The starting design is a nanobody that lays its CDR2 along a strand of the target, an alpha-D-phosphohexomutase C-terminal domain-containing protein from Pseudomonas syringae. All structures and outcomes here are computational predictions, and real binding may differ.

Target: MTDVTKFSIIEALEKDAQWGDAKLTTIDGVRVDYPKGWGLVRASNTTPVLVLRFEAETQAELERIQGVFHAELKKVAPDLDLPF

Starting nanobody, numbered sequentially: DVQLVESGGGLVQPGGSLRLSCAASGRTSSIAVMGWFRQAPGKEREFVVAISSLVAIEDAVSLEGRFTISRDNAKNTVYLQINSLRPEDTAVYYCASSDSRNYYNYYNAKYYDYWGQGTLVTVSS

The predicted pose of the binder on its target:
Amino acid sequence: MTDVTKFSIIEALEKDAQWGDAKLTTIDGVRVDYPKGWGLVRASNTTPVLVLRFEAETQAELERIQGVFHAELKKVAPDLDLPF
Amino acid sequence: DVQLVESGGGLVQPGGSLRLSCAASGRTSSIAVMGWFRQAPGKEREFVVAISSLVAIEDAVSLEGRFTISRDNAKNTVYLQINSLRPEDTAVYYCASSDSRNYYNYYNAKYYDYWGQGTLVTVSS
């Protein structure tokens, strides 16, 4: 993944992704806050890597948030190999 | 079969830095996910980070931005840069790999097929 490609993925998510009933923060990547959890995707400043973080109050909500991020990332980058 | 060898551990002072390496050999083309775990004395092994290709997923609570993962696919090696080390980071750090893409369970050690021997990081208190 090149630096251009990782930033274009972030830009596409900011423009086109559908997160549902959530609060968005886009200062450094895309952070999506739901009532009982959150997800984040950002481009690493020091490596050609996308970095994701997730937290939720329950396993079920964690998997739900991860599923949303998985689906939205695959829409903008169908060939992206995700570890989640 | 996959063999994983960690290196880079040692004794450091608080505030210091270490770079851990995990070199994979054997059937490396079968590796779907690589991860780092750590186990402090008297505690259970805990998830640190996982990576596939060039996409990483980190434990948001424990990392606080002090841990940076990178990968050199040509060398089949994953690196973990640990900055601003604290005494509570003292642990044996393990590299692990999985041949399967059980994406929802990347944090769970039981879903990893191969493990390294571990490298000890000691942060003086």

Binder Leu54, Ala56 and Glu58 form backbone hydrogen bonds with target Leu50 and Leu52, while binder Val55 and Ile57 cover hydrophobic residues of the strand and C-terminal tail. Salt bridges join binder Glu58 to target Arg53 and binder Arg101 to target Asp81. CDR3 tyrosines reach the tail and a neighboring helix.

The mutation p.Tyr104Gln is expected to leave affinity about unchanged. The CDR3 tyrosine rests against target Glu63 and Gln66, whereas glutamine finds no lasting partner, so that packing seems dispensable here. The starting sequence remains the working design.

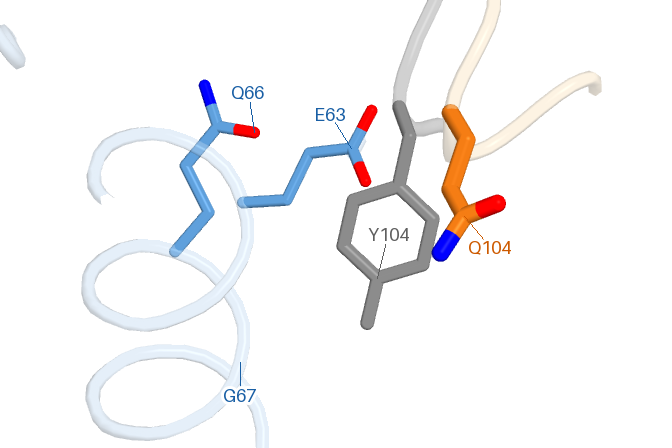
Binder p.Tyr104Gln, with the old side chain gray, the new one orange, and target Glu63, Gln66 and Gly67 blue. These views use one predicted model apiece and draw its polar contacts as dashes; some don't hold up in repeat predictions, and the text doesn't count them.

In CDR2, p.Ile57Leu is expected to reduce affinity and is not kept. Isoleucine nestles among target Leu52, Phe54, Pro83 and Phe84. Leucine is similarly hydrophobic but branches differently, and this design has no reliable modelled placement to explain the loss.

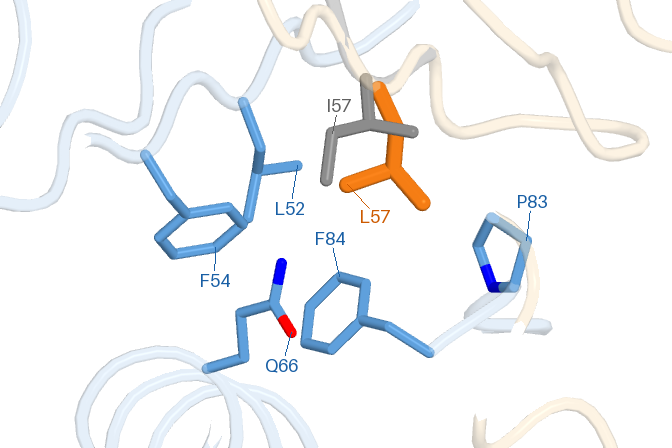
Binder p.Ile57Leu with target Leu52, Phe54, Pro83 and Phe84.

Reduced affinity is expected from p.Ser52Asn + p.Ala56Asp, which is set aside. Binder Ser52 hydrogen bonds to the backbone of target Asp81, and binder Ala56 pairs with the target strand. Extra bulk or charge may disturb this close CDR2 fit, but the new pose is uncertain and neither mutation is tested alone.

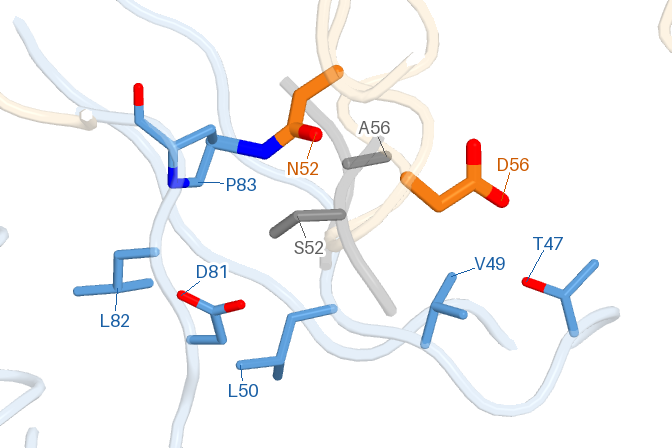
Binder p.Ser52Asn + p.Ala56Asp with target Val49, Leu50, Asp81 and Pro83.

The CDR3 mutation p.Tyr106Arg is expected to enhance affinity. Tyrosine hydrogen bonds to target Gln66 and touches Phe84. Arginine instead bonds to the backbone of target Pro83 and lies against both Pro83 and Phe84, suggesting that a long, flexible hydrogen bond donor suits the tail. Binder Tyr107 trades its bond to target Gln59 for packing on Leu62, and binder Ser53 leaves target Asp81. Arg106 enters the working design.

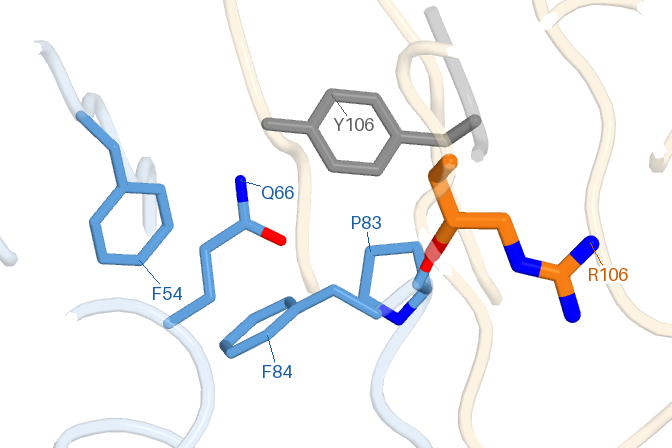
Binder p.Tyr106Arg with target Phe54, Gln66, Pro83 and Phe84.

Combining p.Ile57Val + p.Tyr103Leu is expected to reduce affinity greatly, and neither is kept. Valine may underfill the hydrophobic patch around target Leu52 and Phe54, while leucine replaces a CDR3 ring that only grazes target Phe84. With no trustworthy pose, the cause stays open.

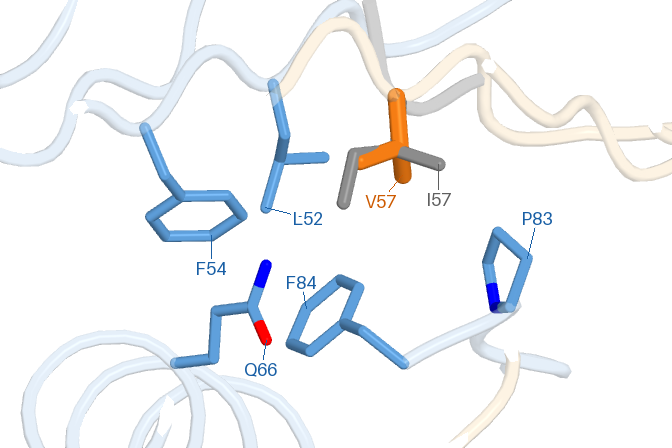
Binder p.Ile57Val with target Leu52, Phe54, Pro83 and Phe84.

With p.Asn105Tyr, a large reduction in affinity is expected, so asparagine stays. This CDR3 residue hydrogen bonds to target Glu63. A bulky ring may fit poorly beside the helix, though the mutant cannot be placed with confidence.

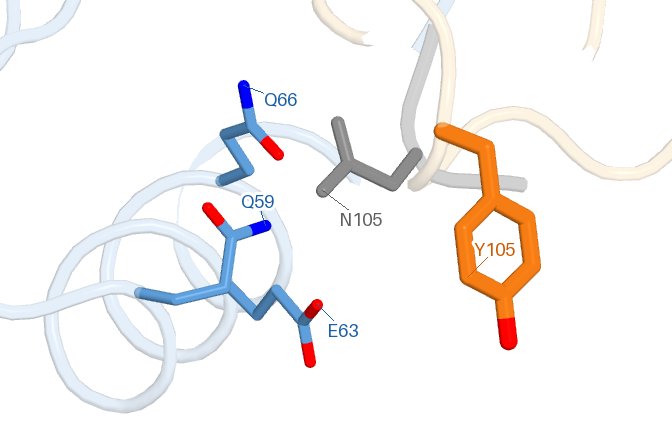
Binder p.Asn105Tyr with target Gln59, Glu63 and Gln66.

The design carrying p.Ser52Thr + p.Tyr107Phe is expected to have sharply reduced affinity and is dropped. Threonine adds a methyl group where serine fits against target Asp81 and Pro83, and phenylalanine removes the hydroxyl from a ring touching target Leu62. No dependable pose emerges, and either change could be responsible.

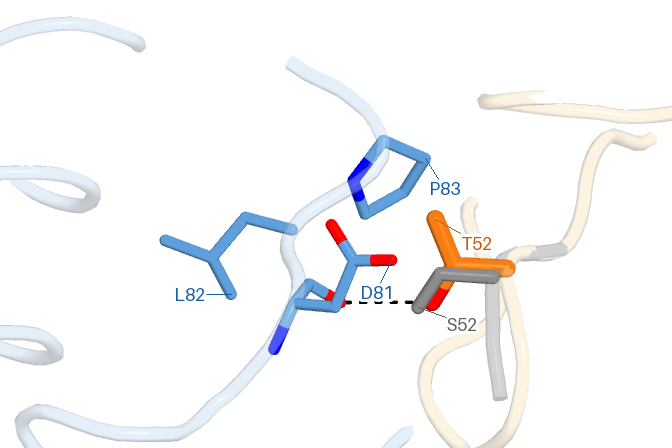
Binder p.Ser52Thr with target Asp81, Leu82 and Pro83.

Applied with binder Arg106 in place, p.Tyr104Gln is expected to reduce affinity strongly, and tyrosine is retained. The ring now only brushes target Phe84 and the mutant's pose is unresolved, so contacts do not explain the loss. A mutation tolerated in one background can be costly in another.

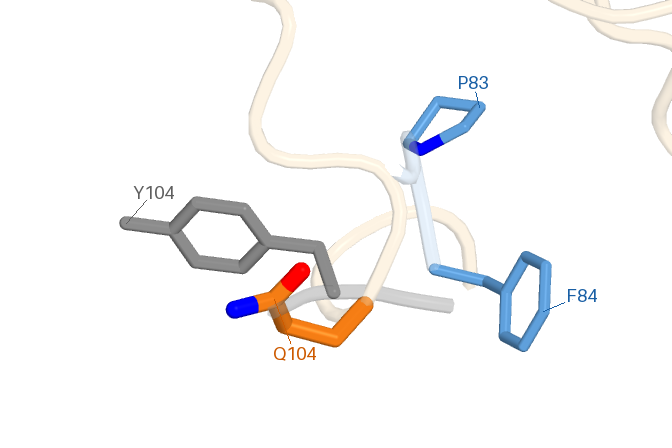
Binder p.Tyr104Gln with target Pro83 and Phe84.

In CDR2, p.Leu54Phe + p.Ile57Leu is expected to enhance affinity greatly. Binder Phe54 preserves the contact with target Met1 and the backbone bond to Leu50. Binder Leu57 holds target Leu52 and Phe54 but releases Pro83 and Phe84, while binder Val55 gains target Leu52.

The hydrophobic side chains may settle better along the strand together. Because Leu57 alone was unfavorable in the starting design, the gain could reflect the new phenylalanine, the pairing or the Arg106 background. Both mutations join the working design.

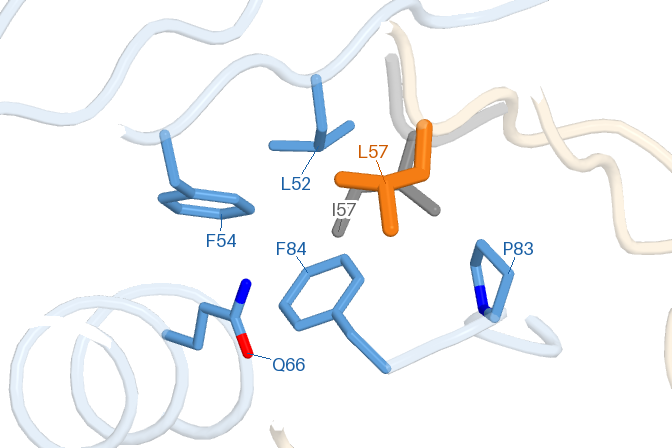
Binder p.Ile57Leu with target Leu52, Phe54, Pro83 and Phe84.

The pair p.Leu57Phe + p.Tyr103Trp is expected to reduce affinity steeply and is discarded. Both side chains grow, one against target Leu52 and Phe54, the other at the edge of target Phe84. Crowding is plausible, but the modelled complex is too uncertain to confirm it.

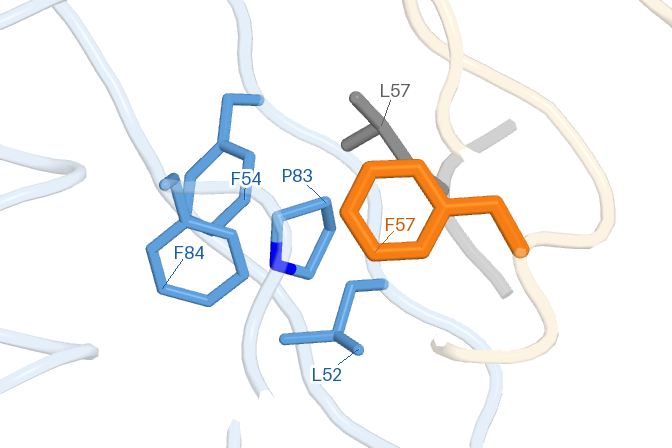
Binder p.Leu57Phe with target Leu52, Phe54, Pro83 and Phe84.

The mutation p.Tyr107Gln is expected to reduce affinity substantially. In the working design, this CDR3 tyrosine bonds to the backbone of target Phe54 and presses against Phe54 and Leu62. Glutamine offers only a hydrogen bond to target Gln66, apparently a poor exchange for a ring that both packs and bonds. Tyrosine stays.

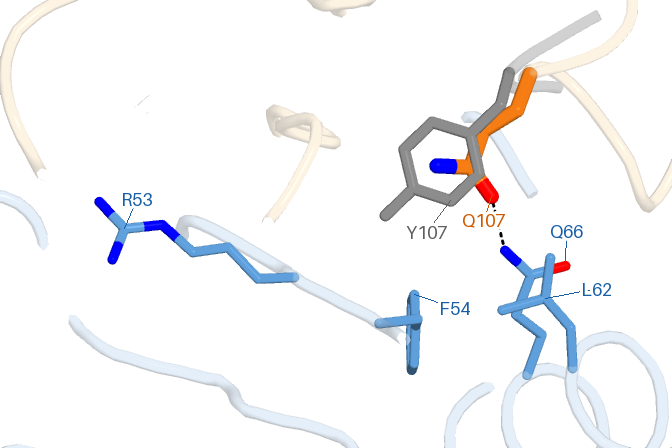
Binder p.Tyr107Gln with target Phe54, Leu62 and Gln66.

On the working design with its revised CDR2, p.Tyr104Gln is expected to reduce affinity greatly and is not adopted. Tyrosine makes only glancing contact with target Gln66 and Phe84, and the mutant lacks a credible pose. The ring might support the shape of the Arg106-containing loop, but the contacts do not establish this.

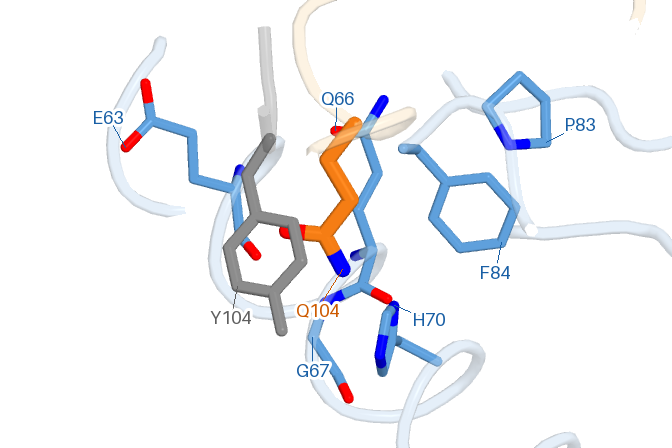
Binder p.Tyr104Gln laid onto the earlier design's pose, with target Gln66, His70 and Phe84.

For p.Glu58Asp, the expectation is much reduced affinity, so glutamate remains. This CDR2 residue lies against target Val51 and Arg53, pairs with the Leu52 backbone and forms the Arg53 salt bridge. Aspartate keeps the charge but is one carbon shorter and yields no convincing pose, suggesting that reach matters.

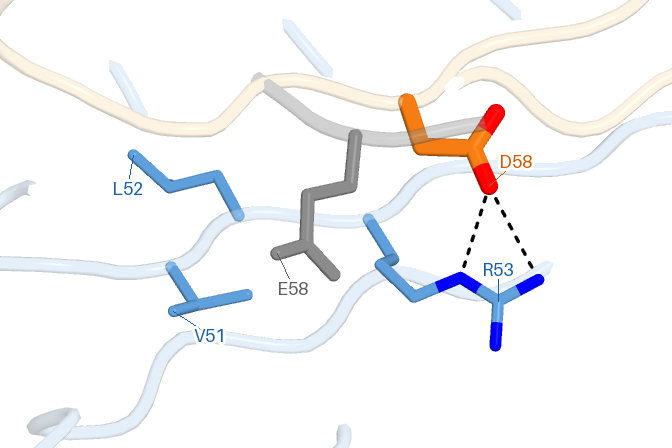
Binder p.Glu58Asp with target Val51, Leu52 and Arg53.

Together, p.Ile51Val + p.Asn105Tyr are expected to reduce affinity sharply and are left out. Binder position 51 is peripheral with either side chain. Binder position 105 exchanges a hydrogen bond, now to target Gln59, for packing on Glu63, and binder Tyr107 loses its bond to the target backbone. The earlier result with Tyr105 alone makes it the likelier cause.

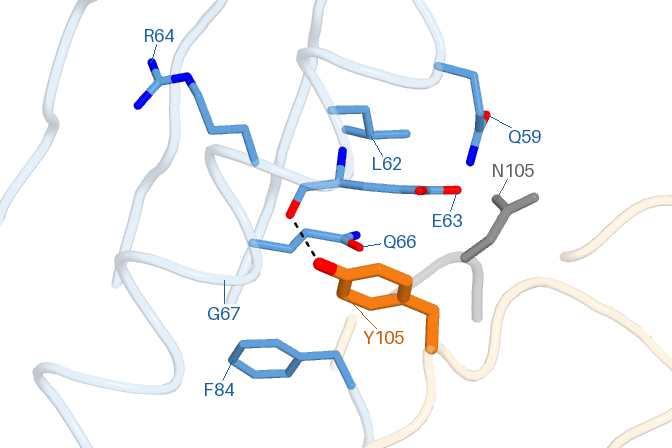
Binder p.Asn105Tyr with target Gln59, Leu62, Glu63 and Gln66.

The mutations p.Leu57Met + p.Tyr107Phe are expected to reduce affinity greatly and are not kept. Methionine brings a more flexible chain where leucine rests on target Leu52 and Phe54, and phenylalanine lacks the hydroxyl for bonding to the target Phe54 backbone. Either could matter, and the pose is unreliable.

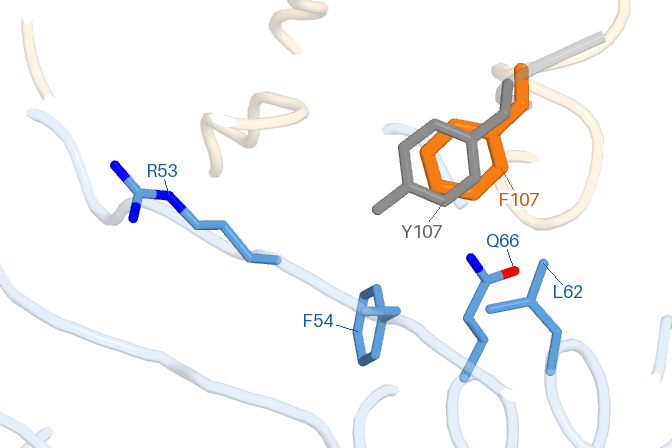
Binder p.Tyr107Phe laid onto the earlier design's pose, with target Phe54, Leu62 and Gln66.

With p.Ile51Leu + p.Tyr103Pro, enhanced affinity is expected. Binder Leu51 stays marginal, near target Val49, while proline meets target His70 where tyrosine had skimmed Phe84. Binder Asn105 gains a hydrogen bond to target Gln66, and the backbone of binder Arg106 bonds to that of target Pro83. Packing is lost between binder Val33 and target Pro83, and between binder Ser52 and target Asp81. Proline may hold CDR3 in a favorable shape, although its effect is not isolated. Both mutations become part of the working design.

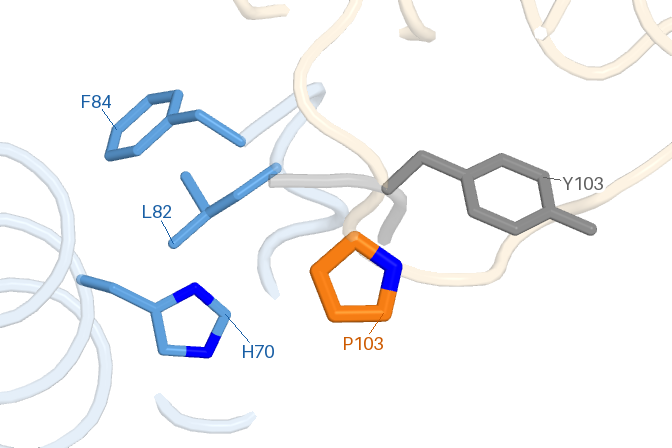
Binder p.Tyr103Pro, with the old binder laid onto the new pose, beside target His70, Leu82 and Phe84.

From p.Phe54Ile + p.Val55Ile, little change in affinity is expected, so the working design stands. Binder position 54 keeps its backbone bond but moves from target Met1 to Leu80. Binder Ile55 adds target Leu50, and binder Ala56 adds target Val49. The lost hydrogen bond from binder Ser52 to target Asp81 may offset this packing.

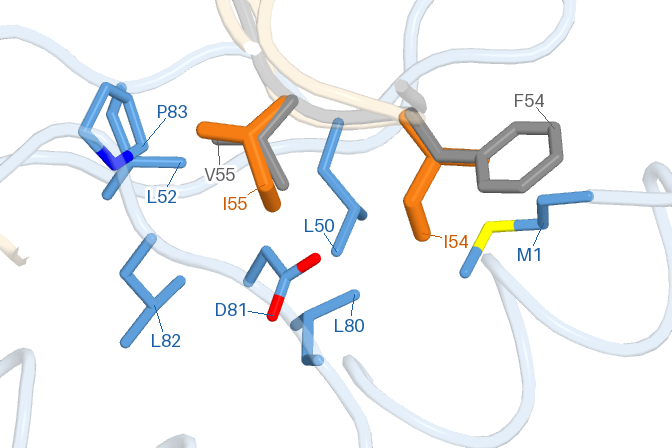
Binder p.Phe54Ile + p.Val55Ile with target Met1, Leu50, Leu52 and Leu80.

The best design carries p.Ile51Leu + p.Leu54Phe + p.Ile57Leu + p.Tyr103Pro + p.Tyr106Arg. Its interface is confidently modelled, and its expected affinity is far above that of the start.

Final sequence: DVQLVESGGGLVQPGGSLRLSCAASGRTSSIAVMGWFRQAPGKEREFVVALSSFVALEDAVSLEGRFTISRDNAKNTVYLQINSLRPEDTAVYYCASSDSRNPYNRYNAKYYDYWGQGTLVTVSS

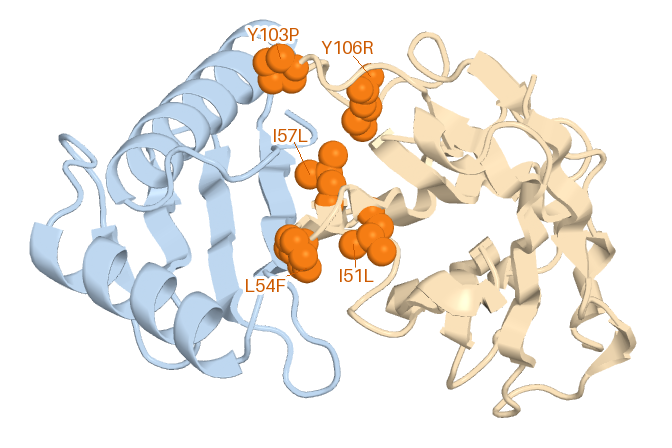
The final complex, with the target pale blue, the binder pale orange and the mutated side chains as orange spheres.

The predictions favor a binder whose positions 54, 56 and 58 pair with the backbone of target Leu50 and Leu52. Hydrophobic side chains belong at binder positions 54, 55 and 57, where Phe, Val and Leu work well together. Binder Glu58 supplies the reach for target Arg53, while a small Ser52 and a positive Arg101 engage target Asp81.

In CDR3, they favor Pro103 against target His70, a compact polar Asn105 beside the helix, Arg106 along the tail, and Tyr107 for both packing and hydrogen bonding at target Phe54. Binder Tyr104, whose backbone finally bonds to target Phe84, is best retained alongside Arg106. They disfavor a shorter acid at binder position 58, tyrosine at 105 and glutamine at 107. Larger residues at 52, aspartate at 56, phenylalanine at 107, and valine, methionine or phenylalanine at 57 also warrant caution, though that evidence comes only from paired mutations.